The target was an HTH hxlR-type domain-containing protein.

Target sequence: MDEPKDIQPKVEKSFELIGKKWTGLIIYVLMSGPKRFSELNESIPALSRRLLTERIKELEDHGIVVRNVIPDRPIRSEYSLTQKGTELGKILGPISQWAESWVQD

Starting antibody Fv, numbered sequentially along each chain: VH: EVQLVQSGAEVKKPGASVKVSCKASGYTFTSYDMHWVRQAPGQGLEWIGGIFTGSGKTVYRRKFQGRVTMTADTSTSTVYMELSSLRSEDTAVYYCARENDDFAFDVWGQGTLVTVSS VL: DVQVTQSPSSLSASVGDRVTITCRSSQSEHPELLIEFLSWYLHKPGKAPQLLIYEASNRASGVPDRFSGSGSGTDFTLTISSLQPEDFATYYCMQSLDYPFTFGQGTKVEIK

This is the structural model for those sequences.
């Protein structure tokens, strides 16, 4: 840093997004691959369907998550990270190792 | 062909338990969650609860909490609903229903009449 | 709990009539989310319920085009544009956004 500065607006917006309860966990779960809505809900049991819907729509609006229609029998939908979301997920992924070392059960 | 086939009608006394089965065929059982819905005589449809067939986790309507148990057997593609401490107002037709990815019940079992009488 | 209330509770109609049934949700918080979780069912005595409409307006497979759904927010409608003899049944809306899932009380469509 060549000069003292305030928190950049883009960094602030990023933490406003990630700092919402459940958002980071949704991204983290999607790092392991595409999930159906029900699988996301099951992976985060304390997260209500209403909040999951809100968070997923927000992540879609930010270009972090995309809904894919899968031509299967029957046709189904699943959510996955975009490239933008995958890059954010890689930043969040090391949390698991940090948590294993520092977070008490 | 996608089907849900339920066990036969039951006659029970107050205080007993009933266990209804719902066997799924024609699709990947663990890819879709299962729900139970009942209709008492002269009444509308009432959601009882659901089970995430992949994990066996359940969600129950509050009024049934403590009296209902739902289980899934992935080896036989069968869901069970057990309702205990039966009362006369539990007389109803009980349906299993599959929830699809459009959040609707697209396949229903044929229904199981449970009659609770003294 | 989110309640959904149907109107009317019953109606009498003739073959060929246009029938409209309404479903109103008690939920006012983020009502825009409900549209994806609003479904309609047909139920005849002695038969299993049958899915007609999902996501408020999409017809399920095999459902005739005389059935249509519309609405948003907290207010939804099912319309049968020209009632047929096989359409005399009880109709239910359901919300599956929040647990517990809840059905409307039903609308019985009877022969006039």
């Amino acid at each position: 840093m060549d000069e003292p500065k305030d928190i950049q607006p883009k960094v602030e917006k990023s933490f406003e997004l990630i700092g919402k309860k459940w958002t980071g966990l949704i991204i983290y779960v999607l790092m392991s691959g595409p999930k159906r809505f029900s699988e996301l809900n099951e992976s985060i049991p304390a997260l209500s369907r209403r909040l999951l819907t809100e968070r997923i729509k927000e992540l879609e609006d930010h270009g972090i998550v995309v809904r894919n229609v899968i031509p299967d029998r029957p046709i189904r939908s699943e959510y996955s990270l975009t490239q933008k979301g995958t890059e954010l997920g890689k930043i969040l992924g090391p949390i698991s190792q940090w948590a294993e070392s520092w977070v008490q059960d | 062909e996608v089907q849900l086939v339920q066990s036969g009608a039951e006659v029970k006394k107050p205080g007993a338990s009933v266990k209804v089965s719902c066997k799924a065929s024609g699709y990947t059982f663990t890819s879709y969650d299962m729900h139970w819905v009942r209709q008492a005589p002269g009444q509308g449809l009432e959601w009882i609860g659901g089970i995430f067939t992949g994990s066996g986790k359940t969600v129950y309507r509050r009024k049934f909490q403590g009296r209902v148990t739902m289980t899934a057997d992935t080896s036989t593609s069968t869901v069970y609903m057990e309702l205990s401490s039966l009362r006369s107002e539990d007389t109803a037709v009980y349906y299993c229903a599959r929830e699809n990815d459009d959040f609707a019940f697209d396949v229903w079992g044929q229904g199981t009449l449970v009659t609770v009488s003294s | 709990d989110v309640q959904v209330t149907q109107s009317p509770s019953s109606l009498s109609a003739s073959v060929g009539d246009r029938v409209t049934i309404t479903c109103r949700s008690s939920q006012s918080e983020h009502p825009e989310l409900l549209i994806e979780f609003l479904s309609w069912y047909l139920h005849k005595p002695g038969k299993a319920p049958q899915l007609l409409i999902y996501e408020a307006s999409n017809r399920a497979s095999g459902v005739p085009d005389r059935f249509s759904g519309s609405g948003s927010g907290t207010d939804f409608t099912l319309t049968i544009s020209s009632l047929q003899p096989e359409d005399f049944a009880t109709y239910y809306c359901m919300q599956s956004l929040d647990y517990p899932f809840t059905f409307g009380q039903g609308t019985k469509v009877e022969i006039k």

Every structure and binding outcome described here was predicted by computer rather than measured.

## Heavy-chain F103L with light-chain F37V

The first variant swapped two aromatic rings for smaller hydrophobic side chains. Heavy-chain F103 had rested against target F37, and light-chain F37 against target T53. Predicted affinity was much lower than for the starting design, which remained the incumbent. No reliable binding pose emerged. Lost packing was a plausible cause, though neither mutation could be singled out.

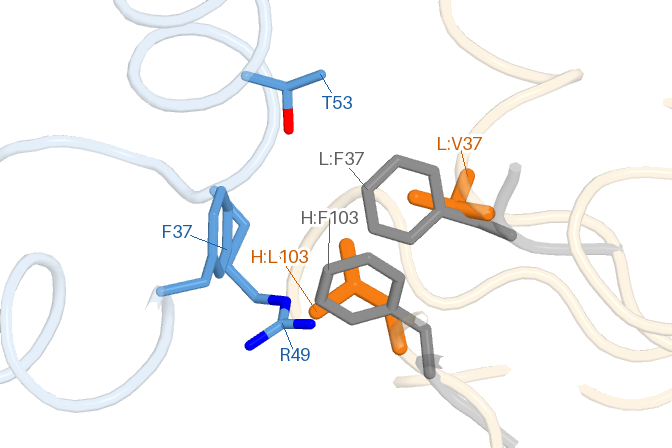
Heavy-chain F103L and light-chain F37V near target F37, R49 and T53, with old side chains gray, new ones orange and target residues blue. In every panel, a dashed line is a polar contact in that particular model; the discussion ignores those that don't recur across predictions.

## Heavy-chain K57E with light-chain L33Y

K57E reversed the charge of a heavy-chain lysine that only grazed target P45, while L33Y enlarged a light-chain leucine lying against target K57. The pair was inferior by the score. The antibody could not be placed with confidence, leaving it unclear whether charge or bulk was responsible.

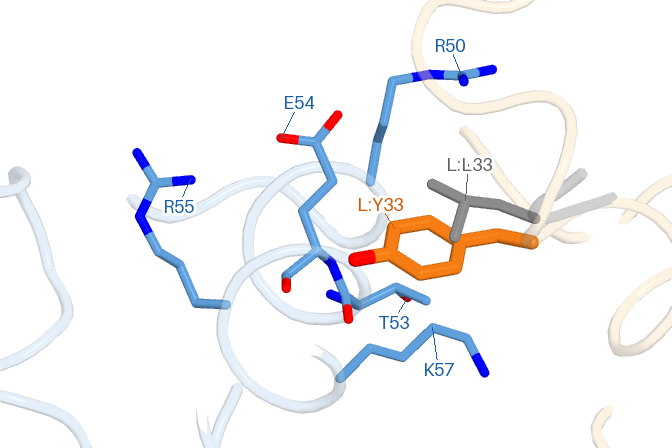
Light-chain L33Y, overlaid on the incumbent's pose, near target R50, T53, E54, R55 and K57.

## Light-chain F37Y

This mutation added a hydroxyl to the ring touching target T53. Predicted affinity was essentially unchanged, and the incumbent stayed. Tyrosine preserved the packing and formed a hydrogen bond to T53, which may only have repaid the cost of taking those polar groups out of water.

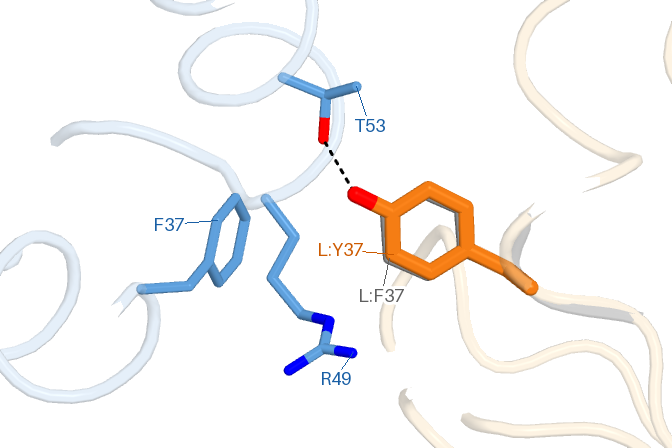
Light-chain F37Y beside target F37, R49 and T53.

## Heavy-chain S31M

Methionine replaced a serine whose backbone formed a hydrogen bond to target R36. By the score, the variant was about level with the incumbent, and it was not kept. The backbone bond survived, the methionine leaned on target R76, and heavy-chain K57 now met target E42. This extra packing brought no evident benefit.

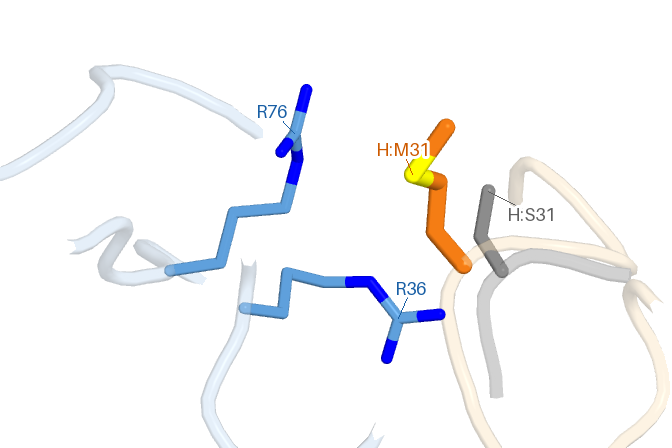
Heavy-chain S31M with target R36 and R76.

## Light-chain H30Y/D98S

Light-chain H30 had packed against target E54 and hydrogen-bonded to it, while light-chain D98 lay against target R50 in a salt bridge. Changing them to tyrosine and serine was predicted to destabilize the complex severely. There was no dependable pose to inspect, but serine cannot supply aspartate's charge, making the salt bridge one suspect.

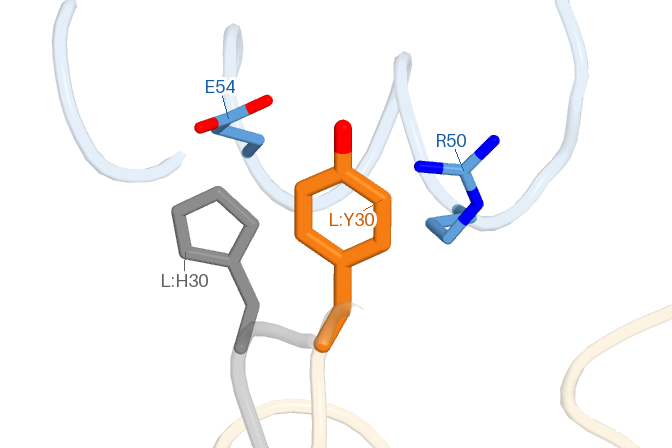
Light-chain H30Y next to target R50 and E54.

## Heavy-chain F103E

Here glutamate took the place of the ring resting on target F37. Predicted affinity was lower, and the binding geometry became uncertain. A carboxylate was probably a poor partner for the target's aromatic surface, since it is costly to strip of water and offers little nonpolar contact.

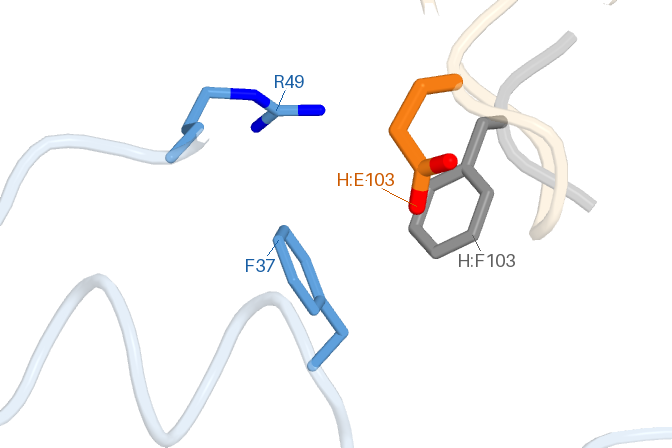
Heavy-chain F103E near target F37 and R49.

## Light-chain D98M

The aspartate paired with target R50 became methionine, with nothing else altered. This variant was far inferior by the score and yielded no convincing pose. Methionine can lie along an arginine but cannot balance its charge, which suggested that packing alone was insufficient here.

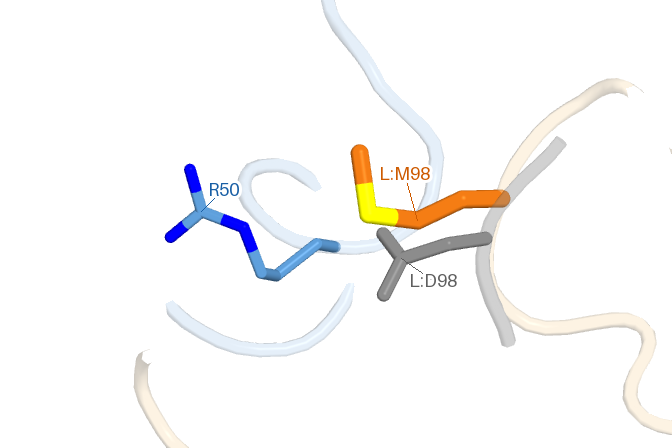
Light-chain D98M beside target R50.

## Heavy-chain F103N

Asparagine, small and neutral, replaced the phenylalanine contacting target F37. The mutation was predicted to destabilize the complex greatly, and the antibody's placement was unresolved. Negative charge therefore could not explain every loss at this position. A short polar side chain likely offered too little surface to cover the target ring.

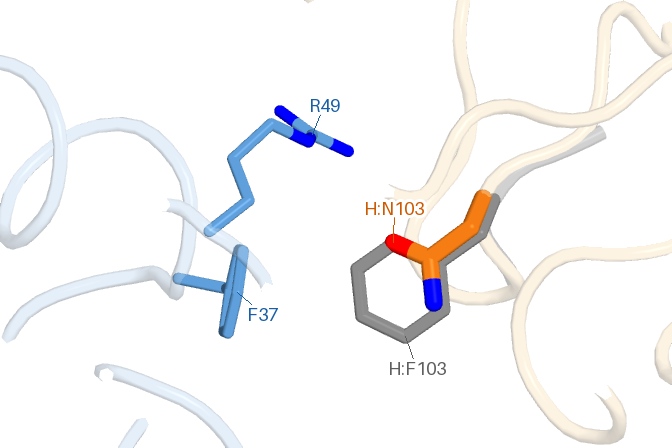
Heavy-chain F103N with target F37 and R49.

## Heavy-chain S55H/K57R

Two CDR-H2 residues changed together: S55, which touched and hydrogen-bonded to target E42, and K57, which just brushed target P45. Predicted affinity was higher, and this variant became the incumbent.

Histidine retained both interactions with target E42, and arginine settled against P45. Elsewhere, heavy-chain Y32 gained contact with target R36, while heavy-chain D33 lost its hydrogen bond to target S38. Fuller packing may have driven the gain, but the two mutations were not tested separately.

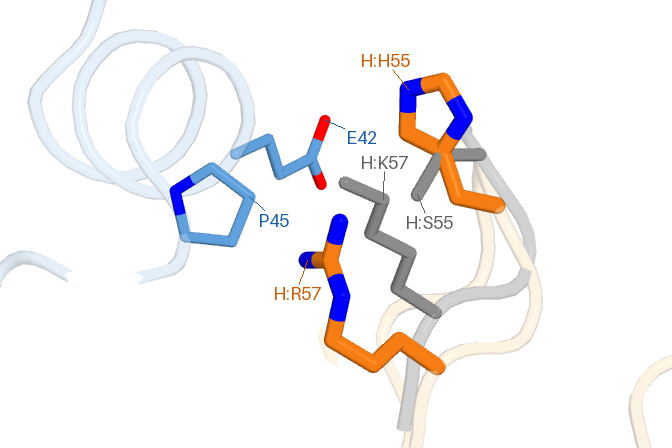
Heavy-chain S55H/K57R alongside target E42 and P45.

## Light-chain D98Q

In the new incumbent, glutamine replaced the aspartate that formed a salt bridge with target R50. The result was a far lower predicted affinity, with no trustworthy pose. Glutamine can make hydrogen bonds but is longer and uncharged, so the site seemed to need aspartate's charge, its short reach, or both.

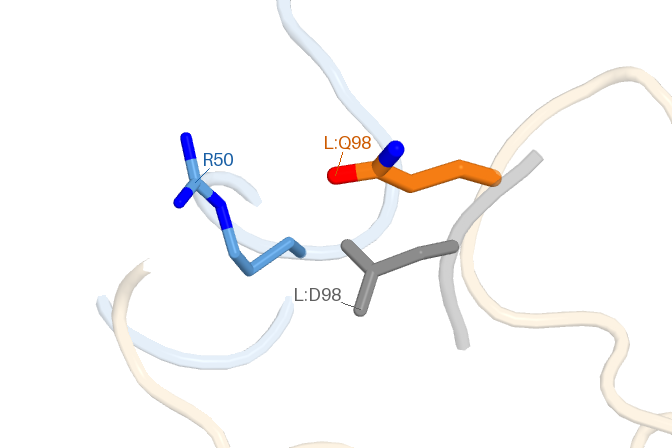
Light-chain D98Q near target R50.

## Heavy-chain G54R

This mutation put arginine at a CDR-H2 glycine that had no consistent contact with the target. It was predicted to stabilize the complex and was carried forward with heavy-chain S55H/K57R.

The arginine formed a salt bridge with target E39. Heavy-chain D33 also regained its hydrogen bond to target S38, and heavy-chain Y32 bonded to the backbone of target P74 and I75. A positive charge plausibly suited the acidic patch around target E39 and E42.

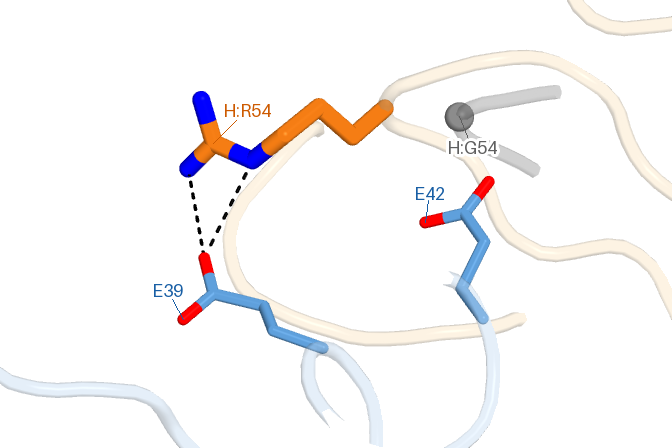
Heavy-chain G54R with target E39 and E42.

## Light-chain S96Y/D98A

In CDR-L3, S96 had hydrogen-bonded through its backbone to target R49, and D98 had paired with target R50. With tyrosine and alanine in their places, the variant was greatly inferior by the score. No pose was well supported. Losing the aspartate could have accounted for this, so the tyrosine's own effect remained unknown.

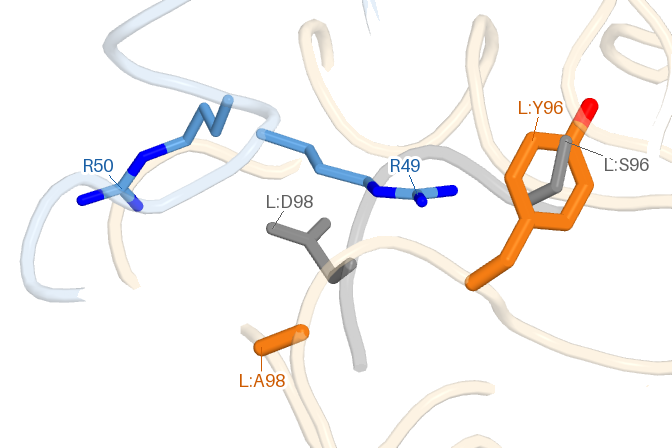
Light-chain S96Y/D98A beside target R49 and R50.

## Heavy-chain D102F

Phenylalanine replaced a CDR-H3 aspartate that made a salt bridge with target R67. The variant was superior by the score and took over as the incumbent.

The ring nestled against target R67, V69, I75, R76 and S77. Target R67 found other partners, a salt bridge with light-chain E36 and a hydrogen bond to the backbone of heavy-chain D101. Light-chain H30 also bonded to target E54, although heavy-chain Y32 lost its bonds to the target backbone and heavy-chain H55 its bond to target E42. Broad packing probably outweighed these losses, especially with R67's charge still balanced.

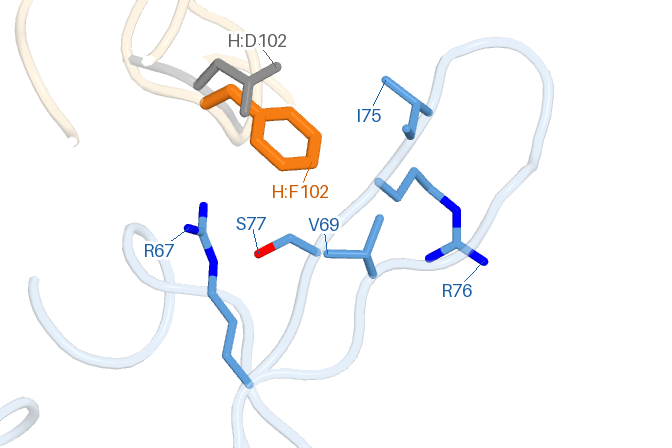
Heavy-chain D102F among target R67, V69, I75, R76 and S77.

## Heavy-chain E99P/D101E

Heavy-chain E99 had formed a salt bridge with target R49. Heavy-chain D101 had made another with target R36, along with packing or hydrogen bonds to target R67, R76 and S77. Predicted affinity was much lower with proline and glutamate, and no clear pose appeared. Proline removed a charge and may have distorted the loop, while the longer glutamate may have disrupted a close fit.

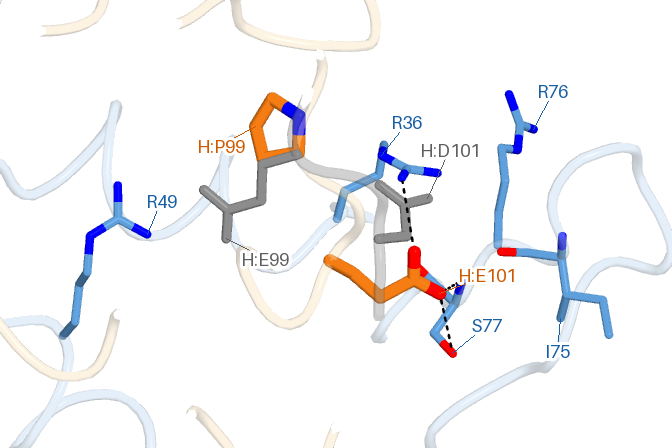
Heavy-chain E99P/D101E near target R36, R49, I75, R76 and S77.

## Light-chain E29R/H30Y

These CDR-L1 mutations altered E29, whose backbone bonded to target R50, and H30, which touched and hydrogen-bonded to target E54. Together they were predicted to destabilize the complex. The arginine found no lasting contact. The tyrosine lay against both target residues but hydrogen-bonded to R50 instead of E54. That exchange, or the charge reversal near target R50, may have been costly.

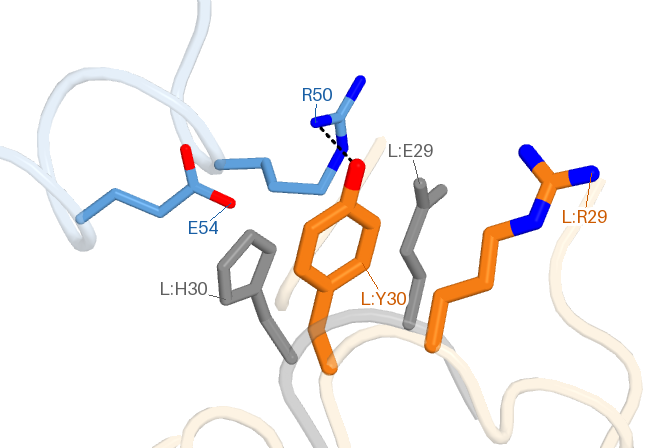
Light-chain E29R/H30Y with target R50 and E54.

## Heavy-chain R57S/F103R

Heavy-chain R57, by now only skimming target N41, E42 and P45, became serine, and heavy-chain F103, still against target F37, became arginine. Predicted affinity hardly moved, so the incumbent was retained.

The serine made no regular contact. The new arginine kept the packing against target F37 and hydrogen-bonded to target Y79, but sat near the positive charge of target R67. Its long side chain and flat tip may have stood in for the ring, although opposing effects of the two mutations could not be excluded.

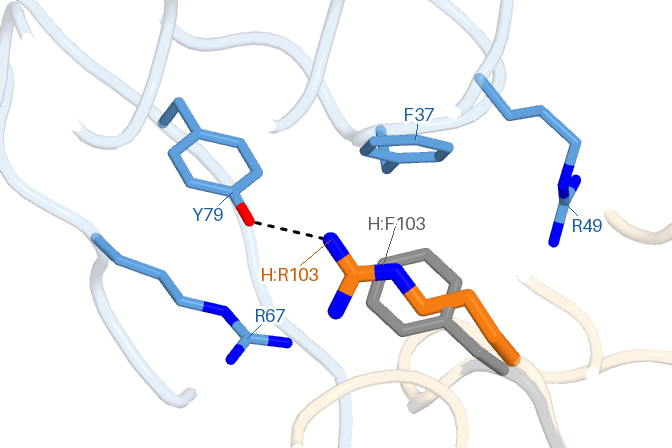
Heavy-chain F103R amid target F37, R49, R67 and Y79.

## The resulting design

The best design carried heavy-chain G54R/S55H/K57R/D102F and an unchanged light chain. Its predicted affinity was far higher than the starting design's, and its interface was modelled with confidence.

Final sequence: VH: EVQLVQSGAEVKKPGASVKVSCKASGYTFTSYDMHWVRQAPGQGLEWIGGIFTRHGRTVYRRKFQGRVTMTADTSTSTVYMELSSLRSEDTAVYYCARENDFFAFDVWGQGTLVTVSS VL: DVQVTQSPSSLSASVGDRVTITCRSSQSEHPELLIEFLSWYLHKPGKAPQLLIYEASNRASGVPDRFSGSGSGTDFTLTISSLQPEDFATYYCMQSLDYPFTFGQGTKVEIK

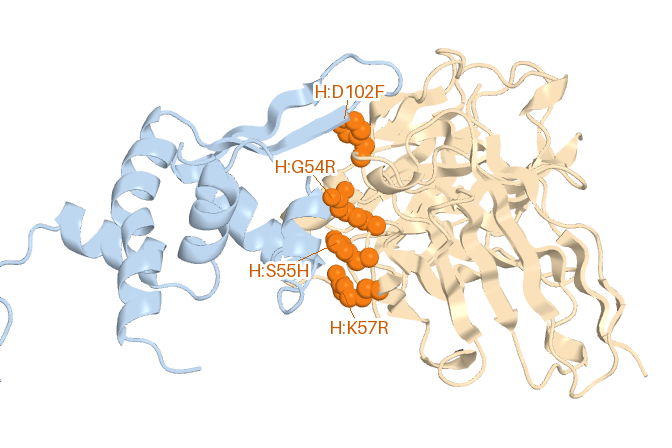
The final complex, with the target pale blue, the antibody pale orange and side chains differing from the start as orange spheres.

## What this target wanted

The predictions favored acidic side chains facing the target's basic residues. Light-chain D98 opposite target R50 was the clearest case, since every variant lacking it fared far worse. Heavy-chain E99 and D101 likewise paired with target R49 and R36, and light-chain E36 and E55 with target R67.

They also favored broad packing surfaces: heavy-chain F102 on the patch around target V69 and I75, heavy-chain F103 on target F37, and phenylalanine or tyrosine at light-chain position 37 against target T53. In CDR-H2, arginine at 54 and the H55/R57 pair were preferred, though the salt bridge to target E39 was not seen in the final model.

The changes to avoid, by these predictions, were neutral residues at light-chain 98 and asparagine or glutamate at heavy-chain 103. Heavy-chain E99P/D101E and both pairs containing light-chain H30Y were also disfavored, without any one mutation being isolated as the cause.